# Tuning a minibinder against corrinoid adenosyltransferase

Our target was corrinoid adenosyltransferase from Chloroflexota.

Target sequence: MSPFYTKTGDDGTTGLLGNRRVDKSDLQIEVLGTLDELSASLGMARSLCIDPVKEDIKTIQVRIYEIMSEVAATPENIDRFSKINDACLMSLEDIIERYTEITKIPNEFILPGDTTSSAAISVARTISRRAERRLVELGKREKDFRGILVQYLNRLSSFLYILELHVLQGQASGDLSLAKKKEK

Starting binder: DDDEELERVLATVRALIDIFFGPNPEERDELQERLYRELRETEDSENRADLAADFLEFVFDRRFSSLN

Predicted starting complex, target first:
């Protein structure tokens, strides 16, 4: 029984189960891969949307790129890549507020899949939540980690929830698929 | 110390190149060879750190140039 194909010649795989040691570069790479996946999923969603939603998603993808470069940066050069600031977070919060004002938020969970565009946004939302968890893990191991990066991803998942509803309500004239059946 | 930090940076940039350009092995190999050549030819560790940061910017710009 040899479940550890990477154990041969590697020192970093010892001590698994309950006392796991994970290389910092492994966490950085995992975060970068998840953020890349998030950007790709946002790209799919964007291709299925029209303005202003399309442009708002593109702005988010630029911010994701900036987060990725900060995560990958060295301590000597981190200042060159610290682009996410309070103005970025406020801009996202302003967009959330504007879409919330024009979107009906149901009391029940929504079953994804009623339209392709809203379903693609829902996929991006779930990936953004996973990216946030990975970034939190990385932040626990990084000295001087900037918490605003986690805040941005947290706000992003809220934005994508509202956006999913907004896009769906723009196509469906009042009928939503709910996780619980609605009886007439 | 400095050598360990440089090796960590190289591992991260190499992995990033593989993530972004893995499906295009010609481009991936070109970028990795360029990274190693430029860093090997640089004698000063301060200049190496700046070169790595410049290369990181170049990799991200190449990956995401269509976003602008």
């Amino acid at each position: 029984m040899s479940p550890f194909y990477t154990k041969t010649g590697d020192d970093g795989t010892t001590g698994l189960l309950g006392n796991r040691r994970v290389d910092k570069s492994d966490l950085q790479i995992e975060v970068l891969g998840t953020l890349d996946e998030l950007s790709a999923s946002l790209g799919m969603a964007r291709s299925l949307c029209i303005d202003p939603v399309k442009e708002d998603i593109k702005t988010i993808q630029v911010r994701i790129y900036e987060i990725m470069s900060e995560v990958a940066a060295t301590p000597e050069n981190i200042d060159r890549f610290s682009k996410i600031n309070d103005a970025c977070l406020m801009s996202l919060e302003d967009i959330i507020e504007r879409y919330t004002e024009i979107t009906k938020i149901p009391n029940e969970f929504i079953l994804p899949g009623d339209t392709t565009s809203s379903a693609a946004i829902s996929v991006a939302r779930t990936i953004s939540r996973r990216a946030e968890r990975r970034l939190v893990e990385l932040g626990k191991r990084e000295k001087d980690f900037r918490g605003i990066l986690v805040q941005y991803l947290n706000r992003l998942s809220s934005f994508l929830y509202i956006l999913e509803l907004h896009v769906l309500q723009g196509q469906a004239s009042g009928d939503l698929s709910l996780a619980k059946k609605k009886e007439k | 110390d400095d050598d360990e930090e440089l090796e960590r940076v190289l591992a991260t940039v190499r992995a990033l190149i593989d993530i972004f350009f893995g499906p295009n092995p010609e481009e991936r190999d070109e970028l990795q060879e360029r990274l190693y050549r430029e860093l090997r030819e640089t004698e000063d560790s301060e200049n190496r750190a700046d070169l790595a940061a410049d290369f990181l910017e170049f990799v991200f710009d190449r990956r995401f140039s269509s976003l602008n």

Every structure and outcome here was computed, and nothing was measured in a lab.

## 1. Val9 to Phe

We began in the binder's first helix, where Val9 rested against the target's Thr74. With Phe there, the mutant was a better predicted binder and became the best design so far. The ring also met Thr74, and probably covered more of that loop.

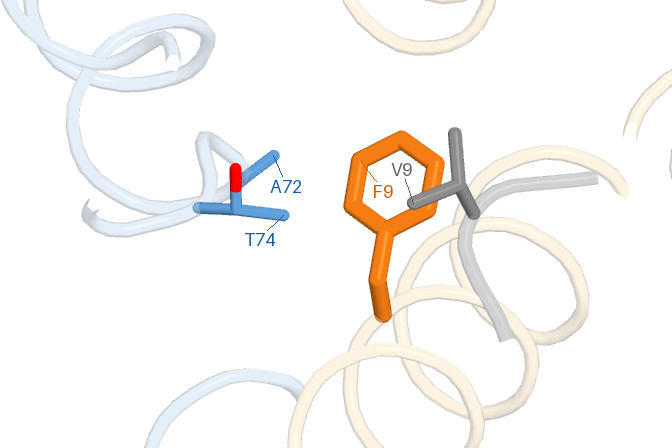
Val9 to Phe near the target's Ala72 and Thr74, with the old side chain gray, the new one orange and target residues blue. Dashes in these pictures mark polar contacts in a single prediction; the description keeps to bonds found in a majority of the models.

## 2. Leu56 to Tyr, Asn68 to Trp

In the binder's third helix, Leu56 nestled against the target's Ala72, Ala73 and Phe81, while the terminal Asn68 grazed its Lys58. Enlarging both was predicted to diminish binding sharply. No reliable pose emerged. Tyr may have crowded the site, though Trp could share the blame.

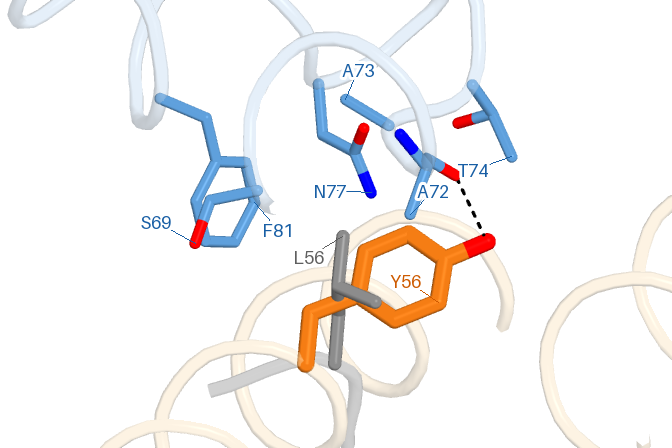
Leu56 to Tyr among the target's Ala72, Ala73 and Phe81.

## 3. Phe60 to Asn

One turn along, Phe60 lay across the target's Tyr65, Met68 and Ser69. Asn made the mutant far less likely to bind, by the model, which could not place it with confidence. Presumably a small polar amide covered this largely greasy patch poorly.

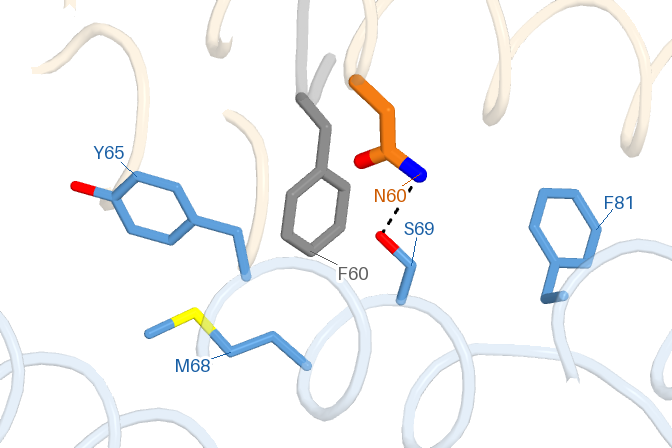
Phe60 to Asn facing the target's Tyr65, Met68 and Ser69.

## 4. Ala11 to Tyr, Arg63 to Lys

Ala11 only brushed the target's Ser25 and Ile29, and Arg63 formed a salt bridge with its Asp36. This mutant ranked higher, so we kept both substitutions. Tyr11 pressed against Ser25 and Ile29 and hydrogen-bonded to the target's Asp26, while Lys63 traded the bridge for contact with its Tyr65. Either could have helped.

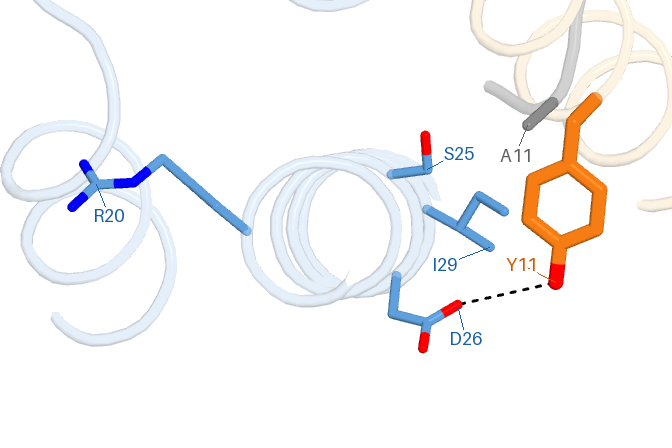
Ala11 to Tyr beside the target's Ser25, Asp26 and Ile29.

## 5. Glu27 to Leu

What about the second helix? Glu27 had no lasting contact with the target. The Leu mutant was a poorer predicted binder. Leu made no lasting contact either, so the interface offered no explanation.

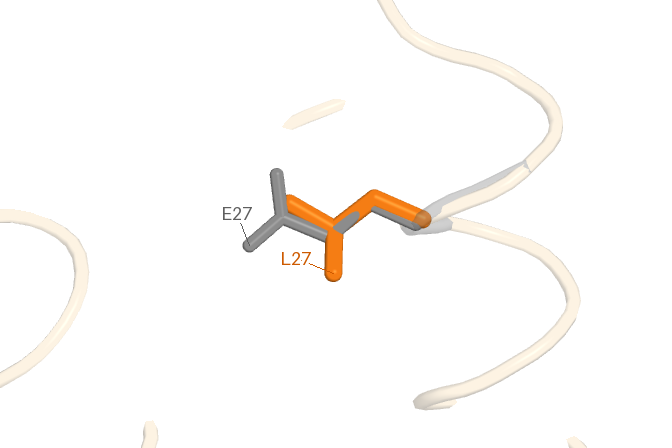
Glu27 to Leu, with the old binder overlaid on the new pose and no target residue near enough to draw.

## 6. Ala15 to Tyr

Back in the first helix, Ala15 sat against the target's Ile29. With Tyr, the design was predicted to bind more weakly. The ring still touched Ile29, but the binder shifted, and its Tyr11 lost the target's Ser25 and Asp26. There was probably too little room for a ring.

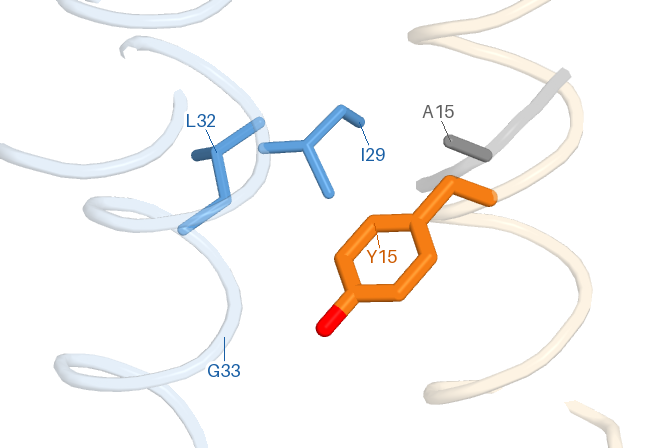
Ala15 to Tyr near the target's Ile29, Leu32 and Gly33.

## 7. Tyr11 to Met, Leu56 to His, Glu57 to Ala, Phe64 to Leu

On the target, Tyr11 touched Ser25, Asp26 and Ile29, and Leu56 met Ala72, Ala73 and Phe81. Glu57 paired with Arg80 and leaned on Phe81, while Phe64 met Tyr65.

The mutant ranked lower, and its pose moved. His56 hydrogen-bonded to the target's Ser69 and Leu64 added its Val62, but Met11 lost steady contact and Ala57 could form no salt bridge. Those losses may have outweighed the gains.

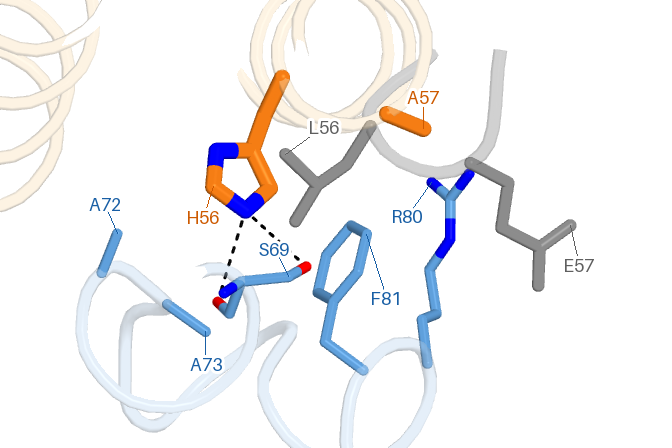
Leu56 to His and Glu57 to Ala near the target's Ser69, Arg80 and Phe81.

## 8. Glu57 to Pro

Here Glu57, partner to the target's Arg80 and Phe81, changed alone. Pro was predicted to diminish binding severely, leaving no trustworthy pose. It removed the charge and a backbone hydrogen-bond donor, so it probably cost the salt bridge and distorted the helix.

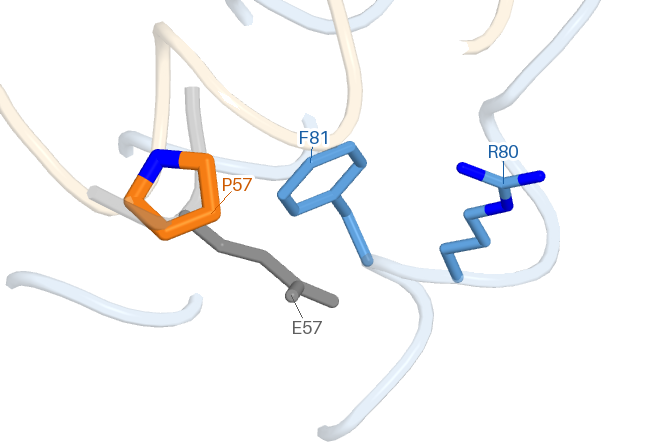
Glu57 to Pro opposite the target's Arg80 and Phe81.

## 9. Glu4 to Pro, Ala15 to Tyr, Asp50 to Glu, Phe60 to Tyr

Glu4 had no steady partner. On the target, Ala15 met Ile29, Asp50 skimmed Arg80, and Phe60 covered Tyr65, Met68 and Ser69.

The result was a much poorer predicted binder. In a shifted pose, Tyr60 left its patch to hydrogen-bond with the target's Glu66, and Tyr11 again lost Ser25 and Asp26. Tyr15 had already hurt alone, making it one likely contributor.

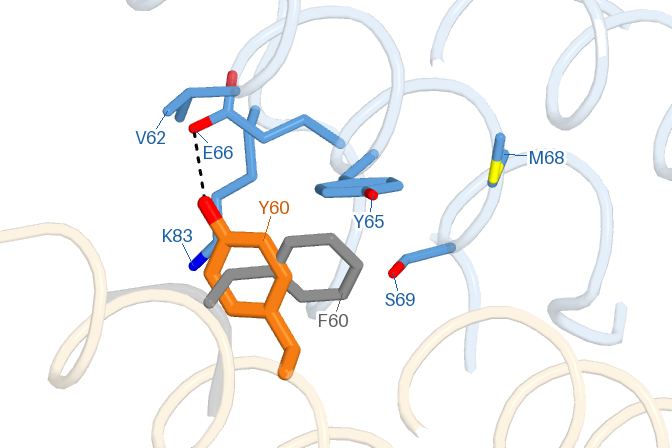
Phe60 to Tyr with the target's Tyr65, Glu66, Met68 and Lys83.

## 10. Glu5 to Ser, Leu56 to Val

Glu5 scarcely reached the target's Pro75, whereas Leu56 was lodged against its Ala72, Ala73 and Phe81. This mutant ranked far lower and had no dependable pose. Val, shorter and less comfortable in a helix, was the likelier cause, though it was not tested alone.

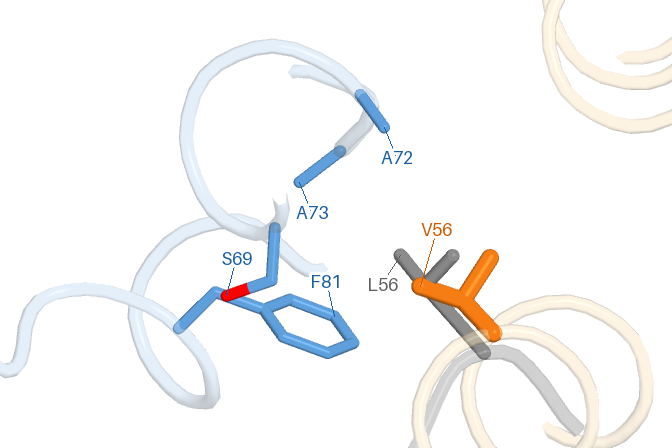
Leu56 to Val near the target's Ala72, Ala73 and Phe81.

## 11. Leu56 to His, Glu57 to Leu

These neighbors shared the target's Phe81, and Glu57 also bridged to its Arg80. By the model, the mutant was far less likely to bind, and its placement was uncertain. Putting a polar ring on a nonpolar patch while removing the acid plausibly weakened both holds.

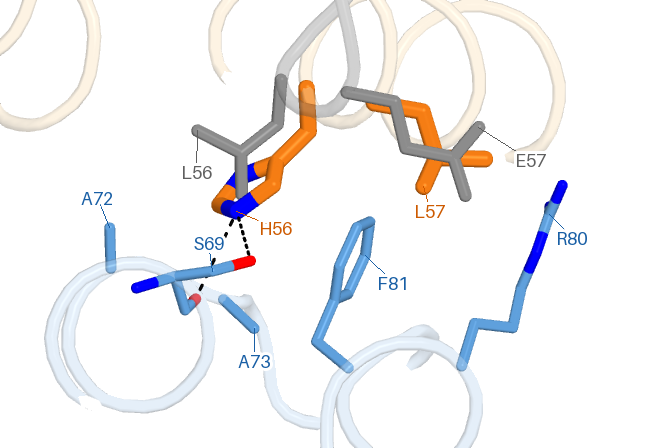
Leu56 to His and Glu57 to Leu beside the target's Ala72, Arg80 and Phe81.

## 12. Ala49 to Met, Phe60 to Met, Phe64 to Met, Ser65 to Ala

Ala49 hardly touched the target's Glu76 and Asn77. Both phenylalanines met its Tyr65, with Phe60 also covering Met68 and Ser69, while the binder's Ser65 had no regular partner.

Together the substitutions were predicted to boost binding, and all were carried forward. Met49 reached Glu76, and Met60 and Met64 lay against Tyr65, although Tyr11 lost its hydrogen bond to the target's Asp26. Flexible, nonpolar methionines may have suited this surface, but no single substitution could take the credit.

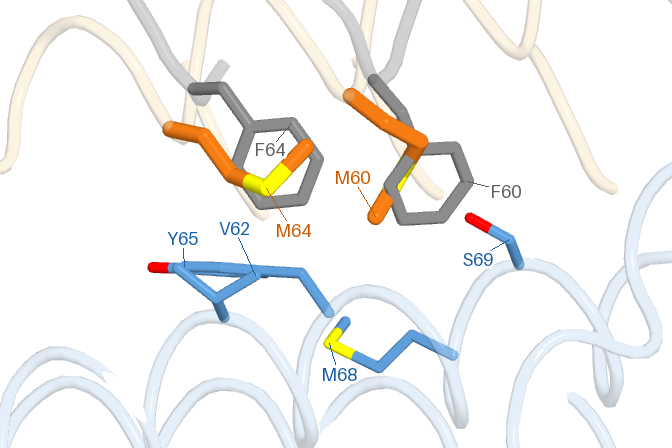
Phe60 to Met and Phe64 to Met around the target's Tyr65 and Met68.

## 13. Leu10 to Val, Thr12 to Ile

Leu10 made no steady contact, while Thr12 hydrogen-bonded to the target's Gln28 and touched its Ala72. The mutant was predicted to bind more tightly and became the best design so far. Val10 stayed off the interface, but Ile12 spanned the target's Ser25, Gln28, Ile29 and Ala72. Broader packing may have repaid the lost hydrogen bond.

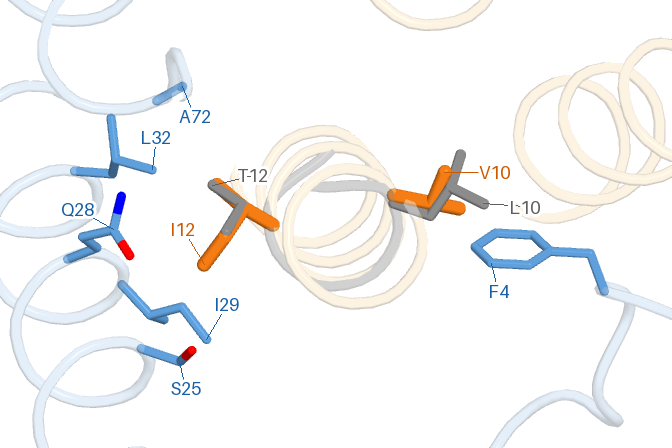
Thr12 to Ile and Leu10 to Val near the target's Gln28, Ile29 and Ala72, with the old binder overlaid on the new pose.

## 14. Glu5 to Arg

By now Glu5 touched the target's Thr74 and sat near the like charge of its Glu76. Would reversing the charge matter? Predicted binding was essentially unchanged, and we kept Glu. Arg5 formed a salt bridge with Glu76, but the binder's Phe9 lost contact with the target's Ala72, perhaps cancelling the gain.

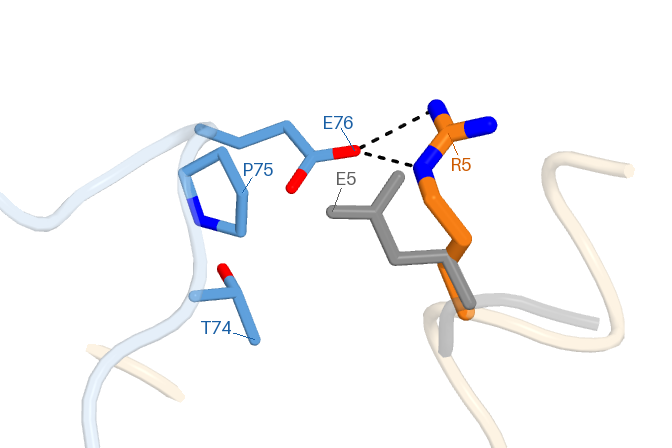
Glu5 to Arg beside the target's Thr74, Pro75 and Glu76.

## 15. Glu5 to Arg, Arg40 to Asp

The same substitution beside the target's Thr74 and Glu76 came with one at Arg40, which had no steady partner in the second helix. This mutant ranked about level and was set aside. The same trade of contacts recurred, and Asp40 stayed clear of the target.

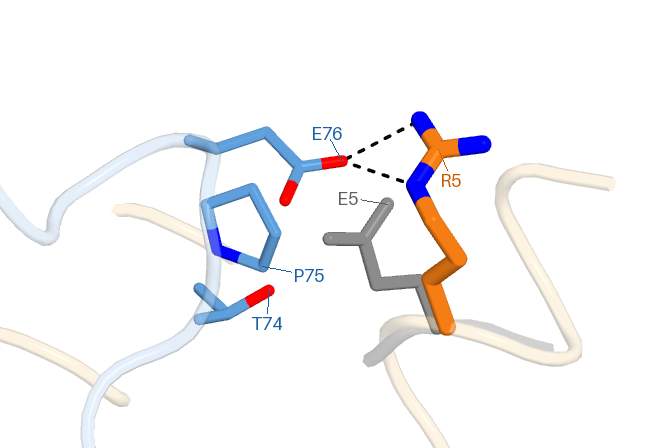
Glu5 to Arg near the target's Thr74 and Glu76.

## 16. Glu5 to Arg, Val13 to Ile

This time Glu5, still facing the target's Glu76, changed along with Val13, which lacked any lasting contact. The mutant was about as likely to bind, by the model, and was not kept. Ile13 found no partner, and the bridge to Glu76 again brought no net benefit.

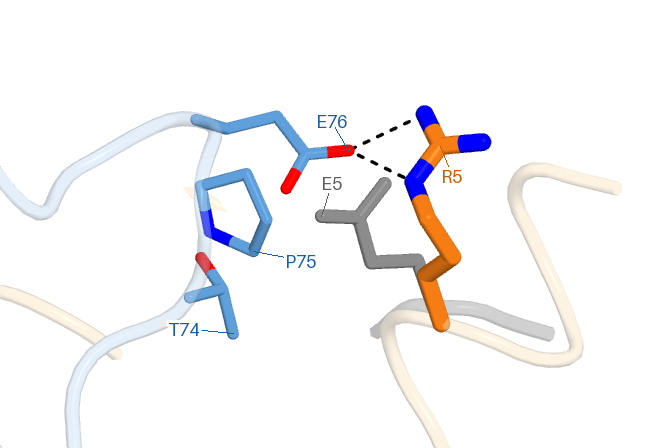
Glu5 to Arg at the target's loop from Thr74 to Glu76.

## 17. Asp2 to Leu, Glu5 to Arg, Phe20 to Leu, Asn47 to Ala

Asp2 and Glu5 both lay near the target's acidic Glu76. Phe20 touched its Asp36, Tyr65 and Met68, and Asn47 had no steady contact.

This mutant was a better predicted binder, and we kept it. Leu2 removed a like charge, Arg5 bridged to Glu76, Leu20 retained only Asp36, and Ala47 stayed off the interface. Since Arg5 alone had been neutral, the gain probably needed at least one of the other substitutions.

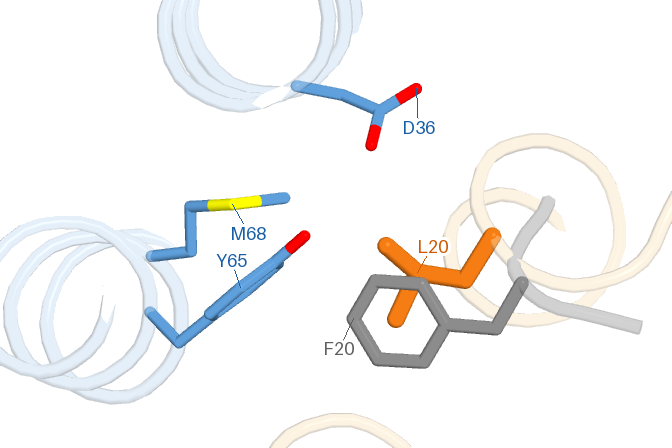
Phe20 to Leu facing the target's Asp36, Tyr65 and Met68.

## What this target wants

Mutant 17 was the best overall, ranking far above the start with a confidently predicted interface.

Final binder: DLDERLERFVYIVRALIDILFGPNPEERDELQERLYRELRETEDSEARMDLAADFLEFVMDRKMASLN

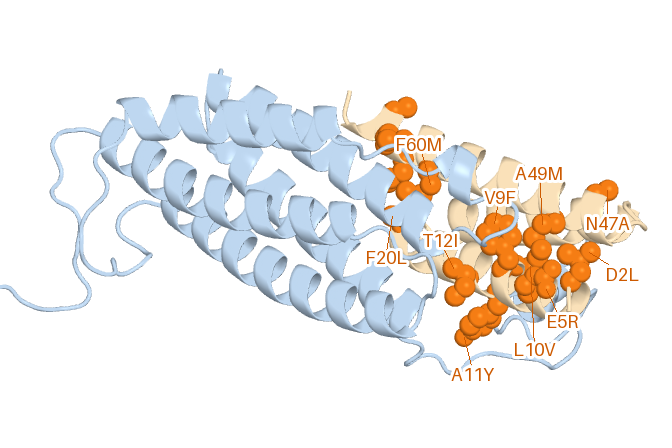
The final complex, with the target pale blue, the binder pale orange and side chains that differ from the start as orange spheres.

The predictions favored two helices carrying mostly nonpolar contacts. In the binder's first helix, that meant Phe9 on the target's Thr74, Tyr11 and a small Ala15 on its Ile29, Ile12 between its Gln28 and Ala72, and Leu16 and Ile19 on its Leu32.

In the third helix, they favored Leu56 against the target's Ala72 and Phe81, Glu57 alongside Asp54 to pair with its Arg80, and nonpolar side chains such as Met at 60 and 64 against its Tyr65. Less negative charge near the target's Glu76 accompanied a gain only in combination with other substitutions.

The predictions argued against a bulky ring at binder position 15, Asn at 60 and Pro at 57. Every mutant that replaced Leu56 or Glu57 ranked lower, though usually with other substitutions present, so the predictions favored leaving that pair intact.